User: The target is a molybdate transport system regulatory protein from Betaproteobacteria, possibly a single domain of it.

Target sequence: MNRLPATLTAIEREGAITLLEADALGHTVSLTLLVTSFESIWQVGQQVTLAFKDTEVSLAKSLSGRISLRNRFPVTVESIDHGKVLTRVKLHLAGHPLFAVITTRAAHHLDLQAGDRIEALIKANEMAILE

Starting antibody Fv, numbered sequentially along each chain: VH: QVQLVQSGAEVKKPGSSVKVSCKASGYDFTDYAMHWVRQAPGQGLEWIGYILPNNGKTEYNQKFKDKATITADESTNTAYMELSSLRSEDTAVYYCARARGDDYYWGQGTLVTVSS VL: DIQMTQSPSTLSASVGDRVTITCSASSSVGSIHWYQQKPGKAPKLLIYTIWLLASGVPARFSGSGSGTEFTLTISSLQPDDFATYYCHQSRNLLLTFGQGTKVEVK

Folding the sequences together gives this model.
Amino acid sequence: MNRLPATLTAIEREGAITLLEADALGHTVSLTLLVTSFESIWQVGQQVTLAFKDTEVSLAKSLSGRISLRNRFPVTVESIDHGKVLTRVKLHLAGHPLFAVITTRAAHHLDLQAGDRIEALIKANEMAILE
Amino acid sequence: QVQLVQSGAEVKKPGSSVKVSCKASGYDFTDYAMHWVRQAPGQGLEWIGYILPNNGKTEYNQKFKDKATITADESTNTAYMELSSLRSEDTAVYYCARARGDDYYWGQGTLVTVSS
Amino acid sequence: DIQMTQSPSTLSASVGDRVTITCSASSSVGSIHWYQQKPGKAPKLLIYTIWLLASGVPARFSGSGSGTEFTLTISSLQPDDFATYYCHQSRNLLLTFGQGTKVEVK
Repeated sequence: MNRLPATLTAIEREGAITLLEADALGHTVSLTLLVTSFESIWQVGQQVTLAFKDTEVSLAKSLSGRISLRNRFPVTVESIDHGKVLTRVKLHLAGHPLFAVITTRAAHHLDLQAGDRIEALIKANEMAILE
Repeated sequence: QVQLVQSGAEVKKPGSSVKVSCKASGYDFTDYAMHWVRQAPGQGLEWIGYILPNNGKTEYNQKFKDKATITADESTNTAYMELSSLRSEDTAVYYCARARGDDYYWGQGTLVTVSS
Repeated sequence: DIQMTQSPSTLSASVGDRVTITCSASSSVGSIHWYQQKPGKAPKLLIYTIWLLASGVPARFSGSGSGTEFTLTISSLQPDDFATYYCHQSRNLLLTFGQGTKVEVK
């Protein structure tokens, strides 16, 4: 479970769907949450912790074109732990540790090396808030 | 459509004050911070501060802390910035701005001219 | 408090030139954005998150850098590119702008 400290910067509601924007370490993060309780009281300026699974982090090298993933973070690869099937990648976003778990075939396809400057991609609906 | 409409240009004497307004439309006024930014003639952009209209909290660039006072009125969807003890170096275009993802919606700007 | 300093402050160039503008932060920042501004207009987002082109921005613009040092490059300057360029960052709703770099005709 990846965790990022953040400040909420925008809140928009449409029915049960809430779009939140946050500033995490100087990066704009988008979250799409389904709110089934009317007791949720997020406010702009509130300090929160963002959370997302390492298995929901996609990695891209030299990505071009348009893509629907809203959260695109510049990361540096710190270390790579290749298993037979799955590879765990330790990353840094502005010095903050993040982890991605991808298939070992995908890691080889990307030719990942320590020190690589790449993008981490997370869908807005795979982000959560820990209050 | 989001619009930020600012009050008109002002000509002021040194030592006086001015209050610039920024009326927001096309969105829920409490959903975003409202920023104020200035640009002196031939100079760059300087951030002055923000207000959170939902609770009235403000933060200021230290340079402007004793110069600017930012307020908001939820009932009229209007943010205000008051500049006190005006001096000639306060002559600038003053903008309100709201975040738009990694960009901003900008007001049209308000020229404040301070001259004797 | 983070200060951002651009270099050069003014740059004279001809159409077709490769133009490079730098932005130095007083301490490490996570990300920066680049804006283009023409006289009498509000700033326009050019590049966000160090290297990502904003919608409709031509491929001759590129960004790079990390930590405290960032660069905007125009690979082949066009007549529409004579303008002032600003680096910008935000952190926890606090905004910082570089002082600007004016690119003018030689």

All structures and binding effects here are computed estimates that only experiments could confirm.

What does VL R91→L, in CDR-L3, do?

Reply: It is predicted to be strongly deleterious. VL R91 rests against target L25, and with leucine the antibody can no longer be placed reliably on the target. Arginine's reach or polar tip may matter even beside this hydrophobic residue. The starting design remains the template, the best so far.

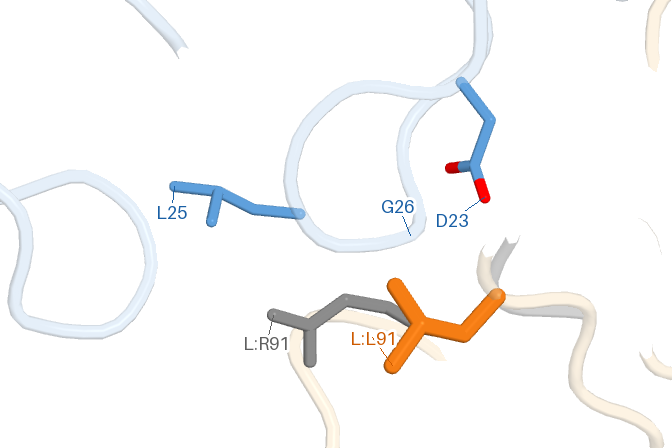
VL R91→L near target D23, L25 and G26, with the old side chain gray, the new one orange and target residues blue. Here and below, any dashes link polar atoms that lie close in one sampled model; the discussion ignores those that don't recur across predictions.

User: What about VH N54→D, in CDR-H2?

Reply: This replacement is expected to hurt. Asparagine only grazes target loop residues Q43 and V44, and aspartate makes no lasting contact. VH D31 gains packing against target E12, so the contacts do not clearly explain the decline.

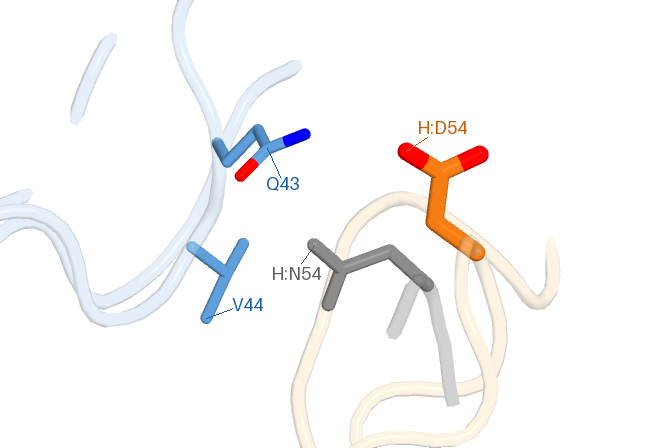
VH N54→D beside target Q43 and V44.

User: And VH G101→K, in CDR-H3?

Reply: It is predicted to be neutral, so the template stays. Glycine brushes target E21 and T28, whereas lysine packs against target T28 and R70 and hydrogen-bonds to their backbones. The cost of immobilizing a long, charged side chain may cancel that gain.

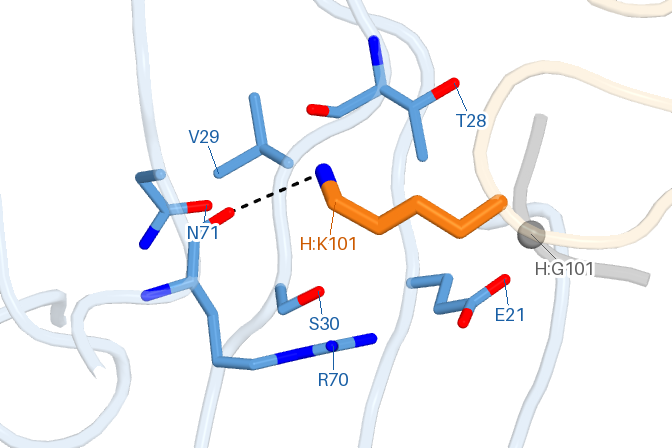
VH G101→K with target residues including E21, T28 and R70.

User: How does VL L93→T, in CDR-L3, fare?

Reply: The mutant is expected to be a much weaker binder. Leucine lies against T9 on a target strand, while the threonine mutant has no dependable binding pose. A shorter, more polar side chain probably covers that spot poorly.

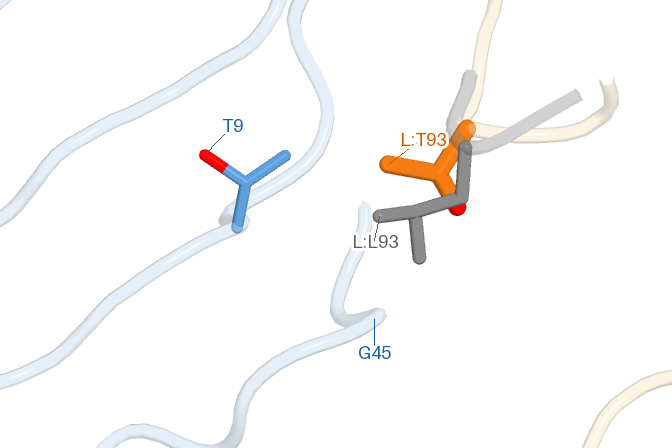
VL L93→T near target T9 and G45.

User: What happens next door, with VL N92→D?

Reply: It is predicted to impair binding severely. VL N92 hydrogen-bonds to target T7 and, through its backbone, to target D23. With aspartate, no convincing complex emerges. Since the shape hardly changes, repulsion from target D23 is a plausible cause.

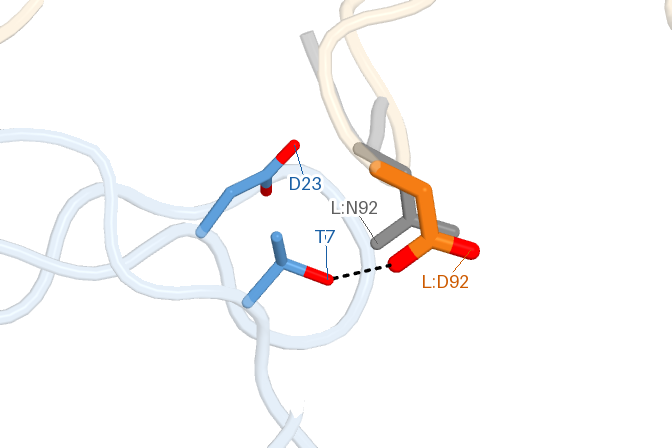
VL N92→D beside target T7 and D23.

User: And VL S90→G, in the same loop?

Reply: This is predicted to be deleterious. Serine lightly touches target D23 and G26, and glycine grazes only D23. Packing appears elsewhere, of VL W51, L52 and R91 against target R117, E119 and G26 respectively, so contacts offer little explanation. Glycine may make the loop too flexible.

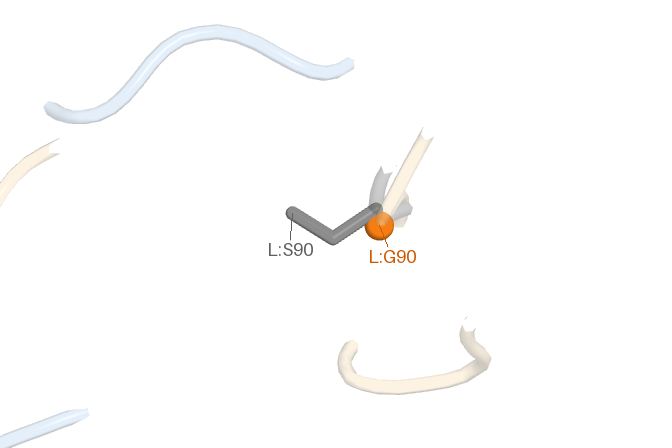
VL S90→G, with no target residue near enough to be drawn.

User: What does VH A99→R, in CDR-H3, do?

Reply: It is predicted to improve binding, and this mutant becomes the template. Alanine has no stable contact, but arginine reaches target T28 and hydrogen-bonds to it. VL N92 also gains packing against target T7. A long hydrogen-bond donor seems well suited to these polar strands.

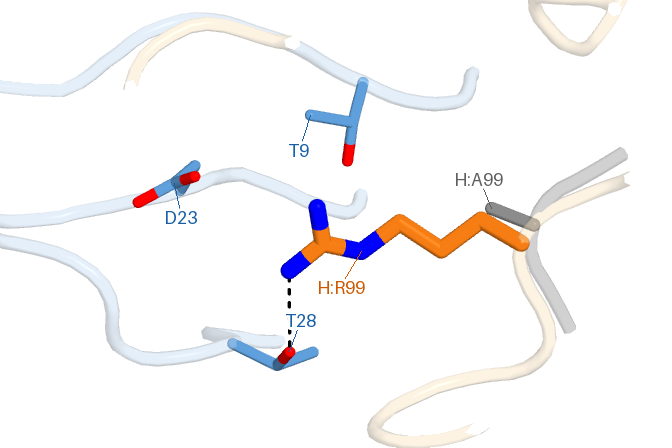
VH A99→R with target T9, D23 and T28.

User: How about VH A33→W, in CDR-H1?

Reply: The replacement is expected to hurt and is dropped. Tryptophan presses against target T9 and V44, which alanine only skims. However, VH Y32 loses its packing against target E12, VL R91 its backbone hydrogen bond to target D23, and VL N92 its hydrogen bond to target T7. The large ring may nudge the interface out of register.

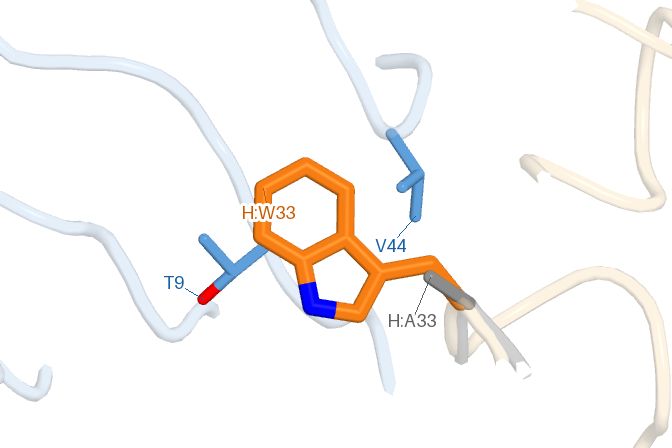
VH A33→W beside target T9 and V44.

User: What about VL L93→Y?

Reply: This mutant is expected to be a weaker binder. Tyrosine packs against target T9 as leucine does, but VL N92 loses its hydrogen bond and packing with target T7, and the VL R91 backbone bond to target D23 disappears. Together with the threonine result, this suggests a site that prefers a medium-sized hydrophobic side chain.

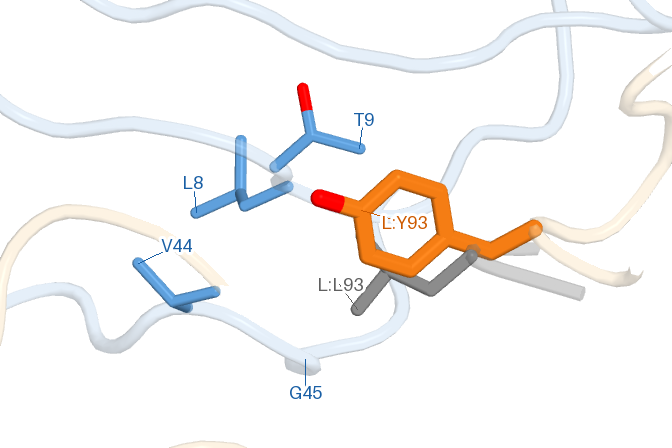
VL L93→Y near target L8, T9, V44 and G45.

User: And VL S31→R, in CDR-L1?

Reply: It is predicted to be highly deleterious. Serine sits against target H27. Arginine spreads over target G26, H27 and T28, hydrogen-bonding to T28 and the G26 backbone, while VL L52 loses its packing against target R72. These contacts do not account for so large a decline, though the bulk or charge may be hard to accommodate.

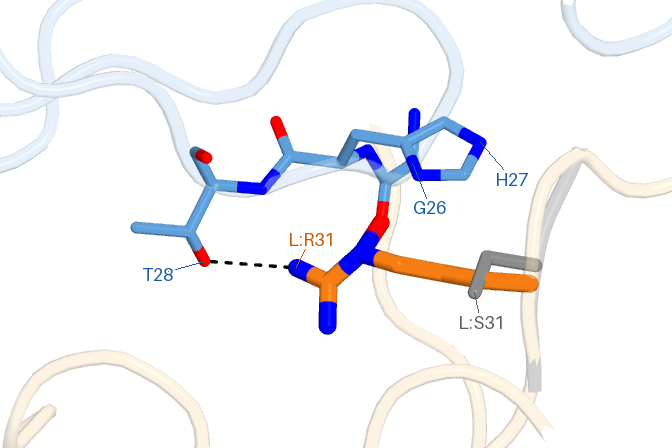
VL S31→R with target G26, H27 and T28.

User: How does VL L52→R, in CDR-L2, fare?

Reply: It is expected to help, and joins VH A99→R in the template. Leucine simply packs against target R72. Arginine keeps that packing, hydrogen-bonds to the same residue's backbone and forms a salt bridge with target E119. These gains apparently outweigh having the positive charge of target R72 close by.

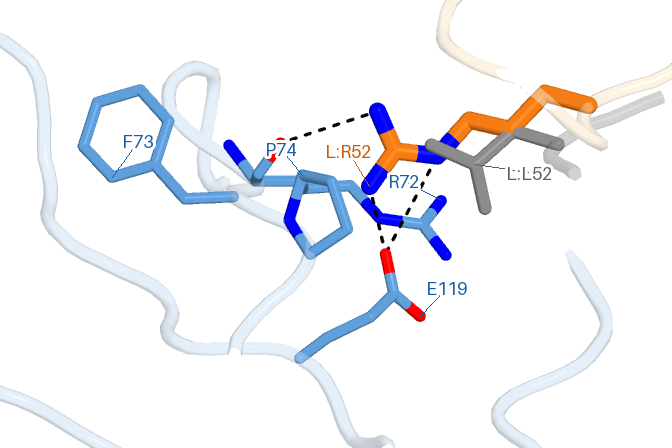
VL L52→R near target R72, F73, P74 and E119.

User: What if that position changes again, with VL R52→D?

Reply: That is predicted to impair binding, so arginine stays. Aspartate gives up the packing and hydrogen bond with target R72, and puts a like charge near target E119 in place of the salt bridge. It is probably both too short and unfavorably charged.

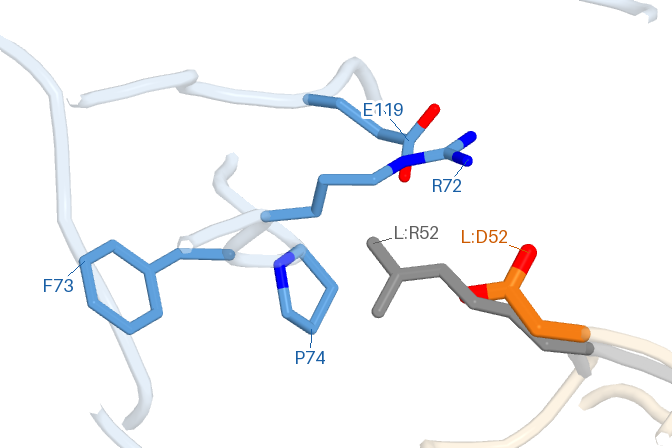
VL R52→D with target R72, F73, P74 and E119.

User: What about its neighbor, with VL W51→S?

Reply: It is predicted to be neutral, and the template keeps tryptophan. The ring lies against target E119, whereas serine makes no persistent contact. Despite its size, tryptophan seems to contribute little.

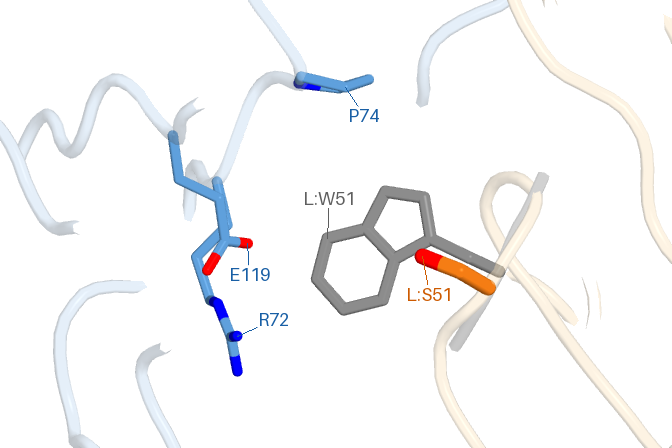
VL W51→S beside target R72, P74 and E119.

User: And VL S90→V, back in CDR-L3?

Reply: Predicted binding is about the same, so serine stays. Serine now only brushes target D23, and valine brushes target D23 and G26. VH D31 gains packing against target E12, which also brings like charges together. As valine is tolerated and glycine is not, a side chain here may mainly support the loop's shape.

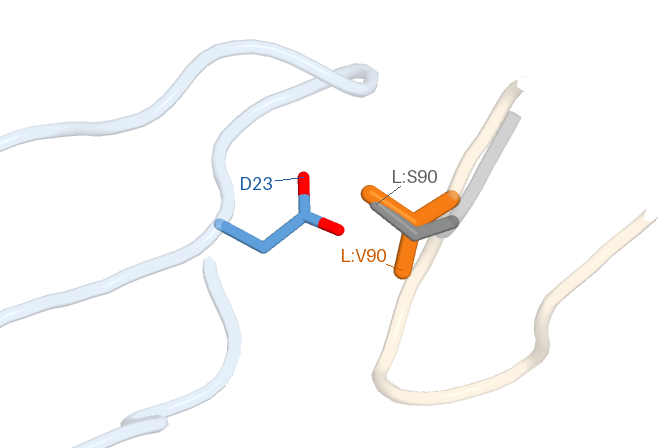
VL S90→V next to target D23.

User: What does VL S31→N, in CDR-L1, do?

Reply: It is predicted to be beneficial and enters the template. Asparagine keeps serine's packing against target H27, while adding packing against target G26 and a hydrogen bond to its backbone. Arginine makes that bond too, on an earlier template, so the advantage may lie in making it with a compact, uncharged side chain.

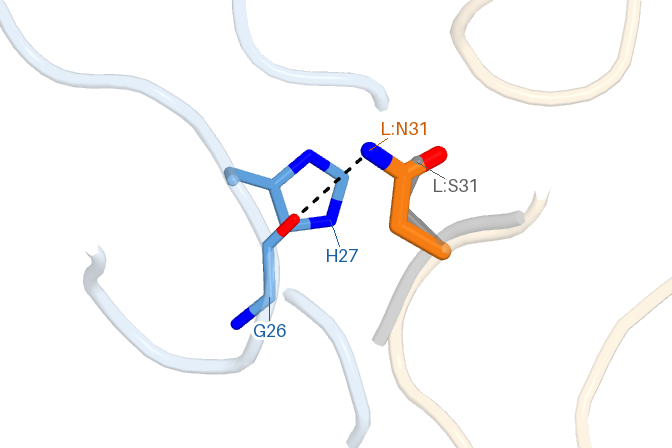
VL S31→N beside target G26 and H27.

User: How about the reversion VL R52→L?

Reply: The mutant is expected to be a weaker binder. Leucine still packs against target R72 but loses the hydrogen bond to its backbone and the salt bridge with target E119. A backbone hydrogen bond from VL R91 to target D23 appears without making up the difference, which again points to arginine's polar interactions.

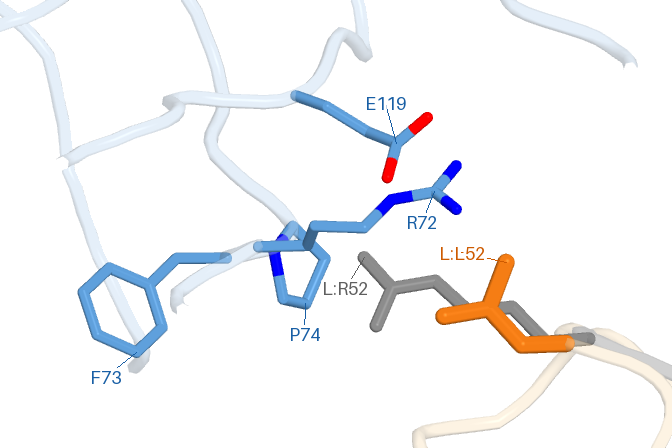
VL R52→L near target R72, F73, P74 and E119.

User: And VH N54→H, in CDR-H2?

Reply: It is expected neither to help nor to hurt, so the template is unchanged. Histidine settles against target Q43 and V44, which asparagine scarcely reaches, but closer packing on this loop seems to add little.

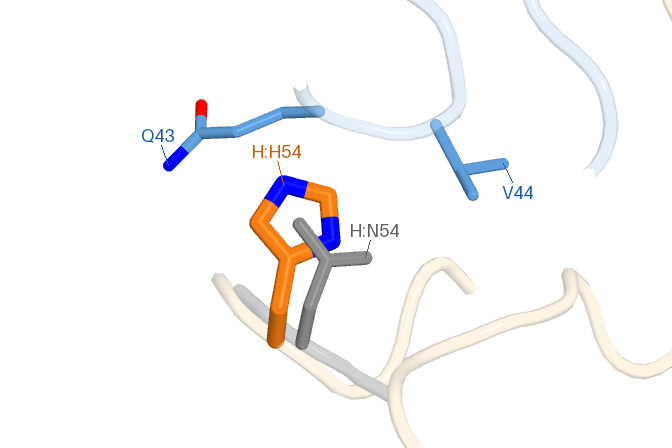
VH N54→H with target Q43 and V44.

User: Which design is best overall?

Reply: The template carrying VH A99→R and VL S31→N/L52→R, which is expected to be a much stronger binder than the start and has a confidently predicted interface.

Its sequence: VH: QVQLVQSGAEVKKPGSSVKVSCKASGYDFTDYAMHWVRQAPGQGLEWIGYILPNNGKTEYNQKFKDKATITADESTNTAYMELSSLRSEDTAVYYCARRRGDDYYWGQGTLVTVSS VL: DIQMTQSPSTLSASVGDRVTITCSASSSVGNIHWYQQKPGKAPKLLIYTIWRLASGVPARFSGSGSGTEFTLTISSLQPDDFATYYCHQSRNLLLTFGQGTKVEVK

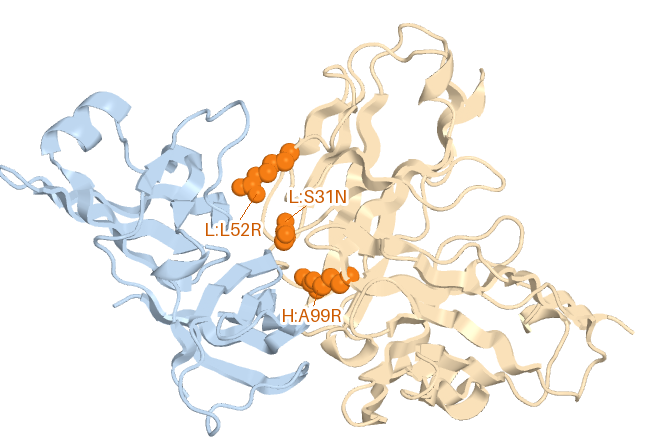
The whole final complex, with the target pale blue, the binder pale orange and side chains that differ from the start as orange spheres.

User: What does this target want from a binder?

Reply: The predictions favor well-placed polar side chains: arginine at VH 99 to reach target T28, arginine at VL 52 to engage target E119 and the R72 backbone, and a compact amide at VL 31 for the target G26 backbone. They also favor preserving CDR-L3, with arginine at VL 91 against target L25, uncharged asparagine at VL 92 by target T7 and D23, and leucine at VL 93 on target T9.

The modelled interface also includes VH D31 on target I11, VH Y32 on target A10 and E12, and VH D102 on target T28, though no replacement tests them. VL W51 and VH G101 each tolerate the replacement tried.

The predictions disfavor aspartate at VL 92, VL 52 and VH 54, large aromatic rings at VH 33 and VL 93, threonine at VL 93, leucine at VL 91, arginine at VL 31 and glycine at VL 90. Extra contact alone is not enough: they favor additions that fit the available space and leave VL N92 anchored to target T7.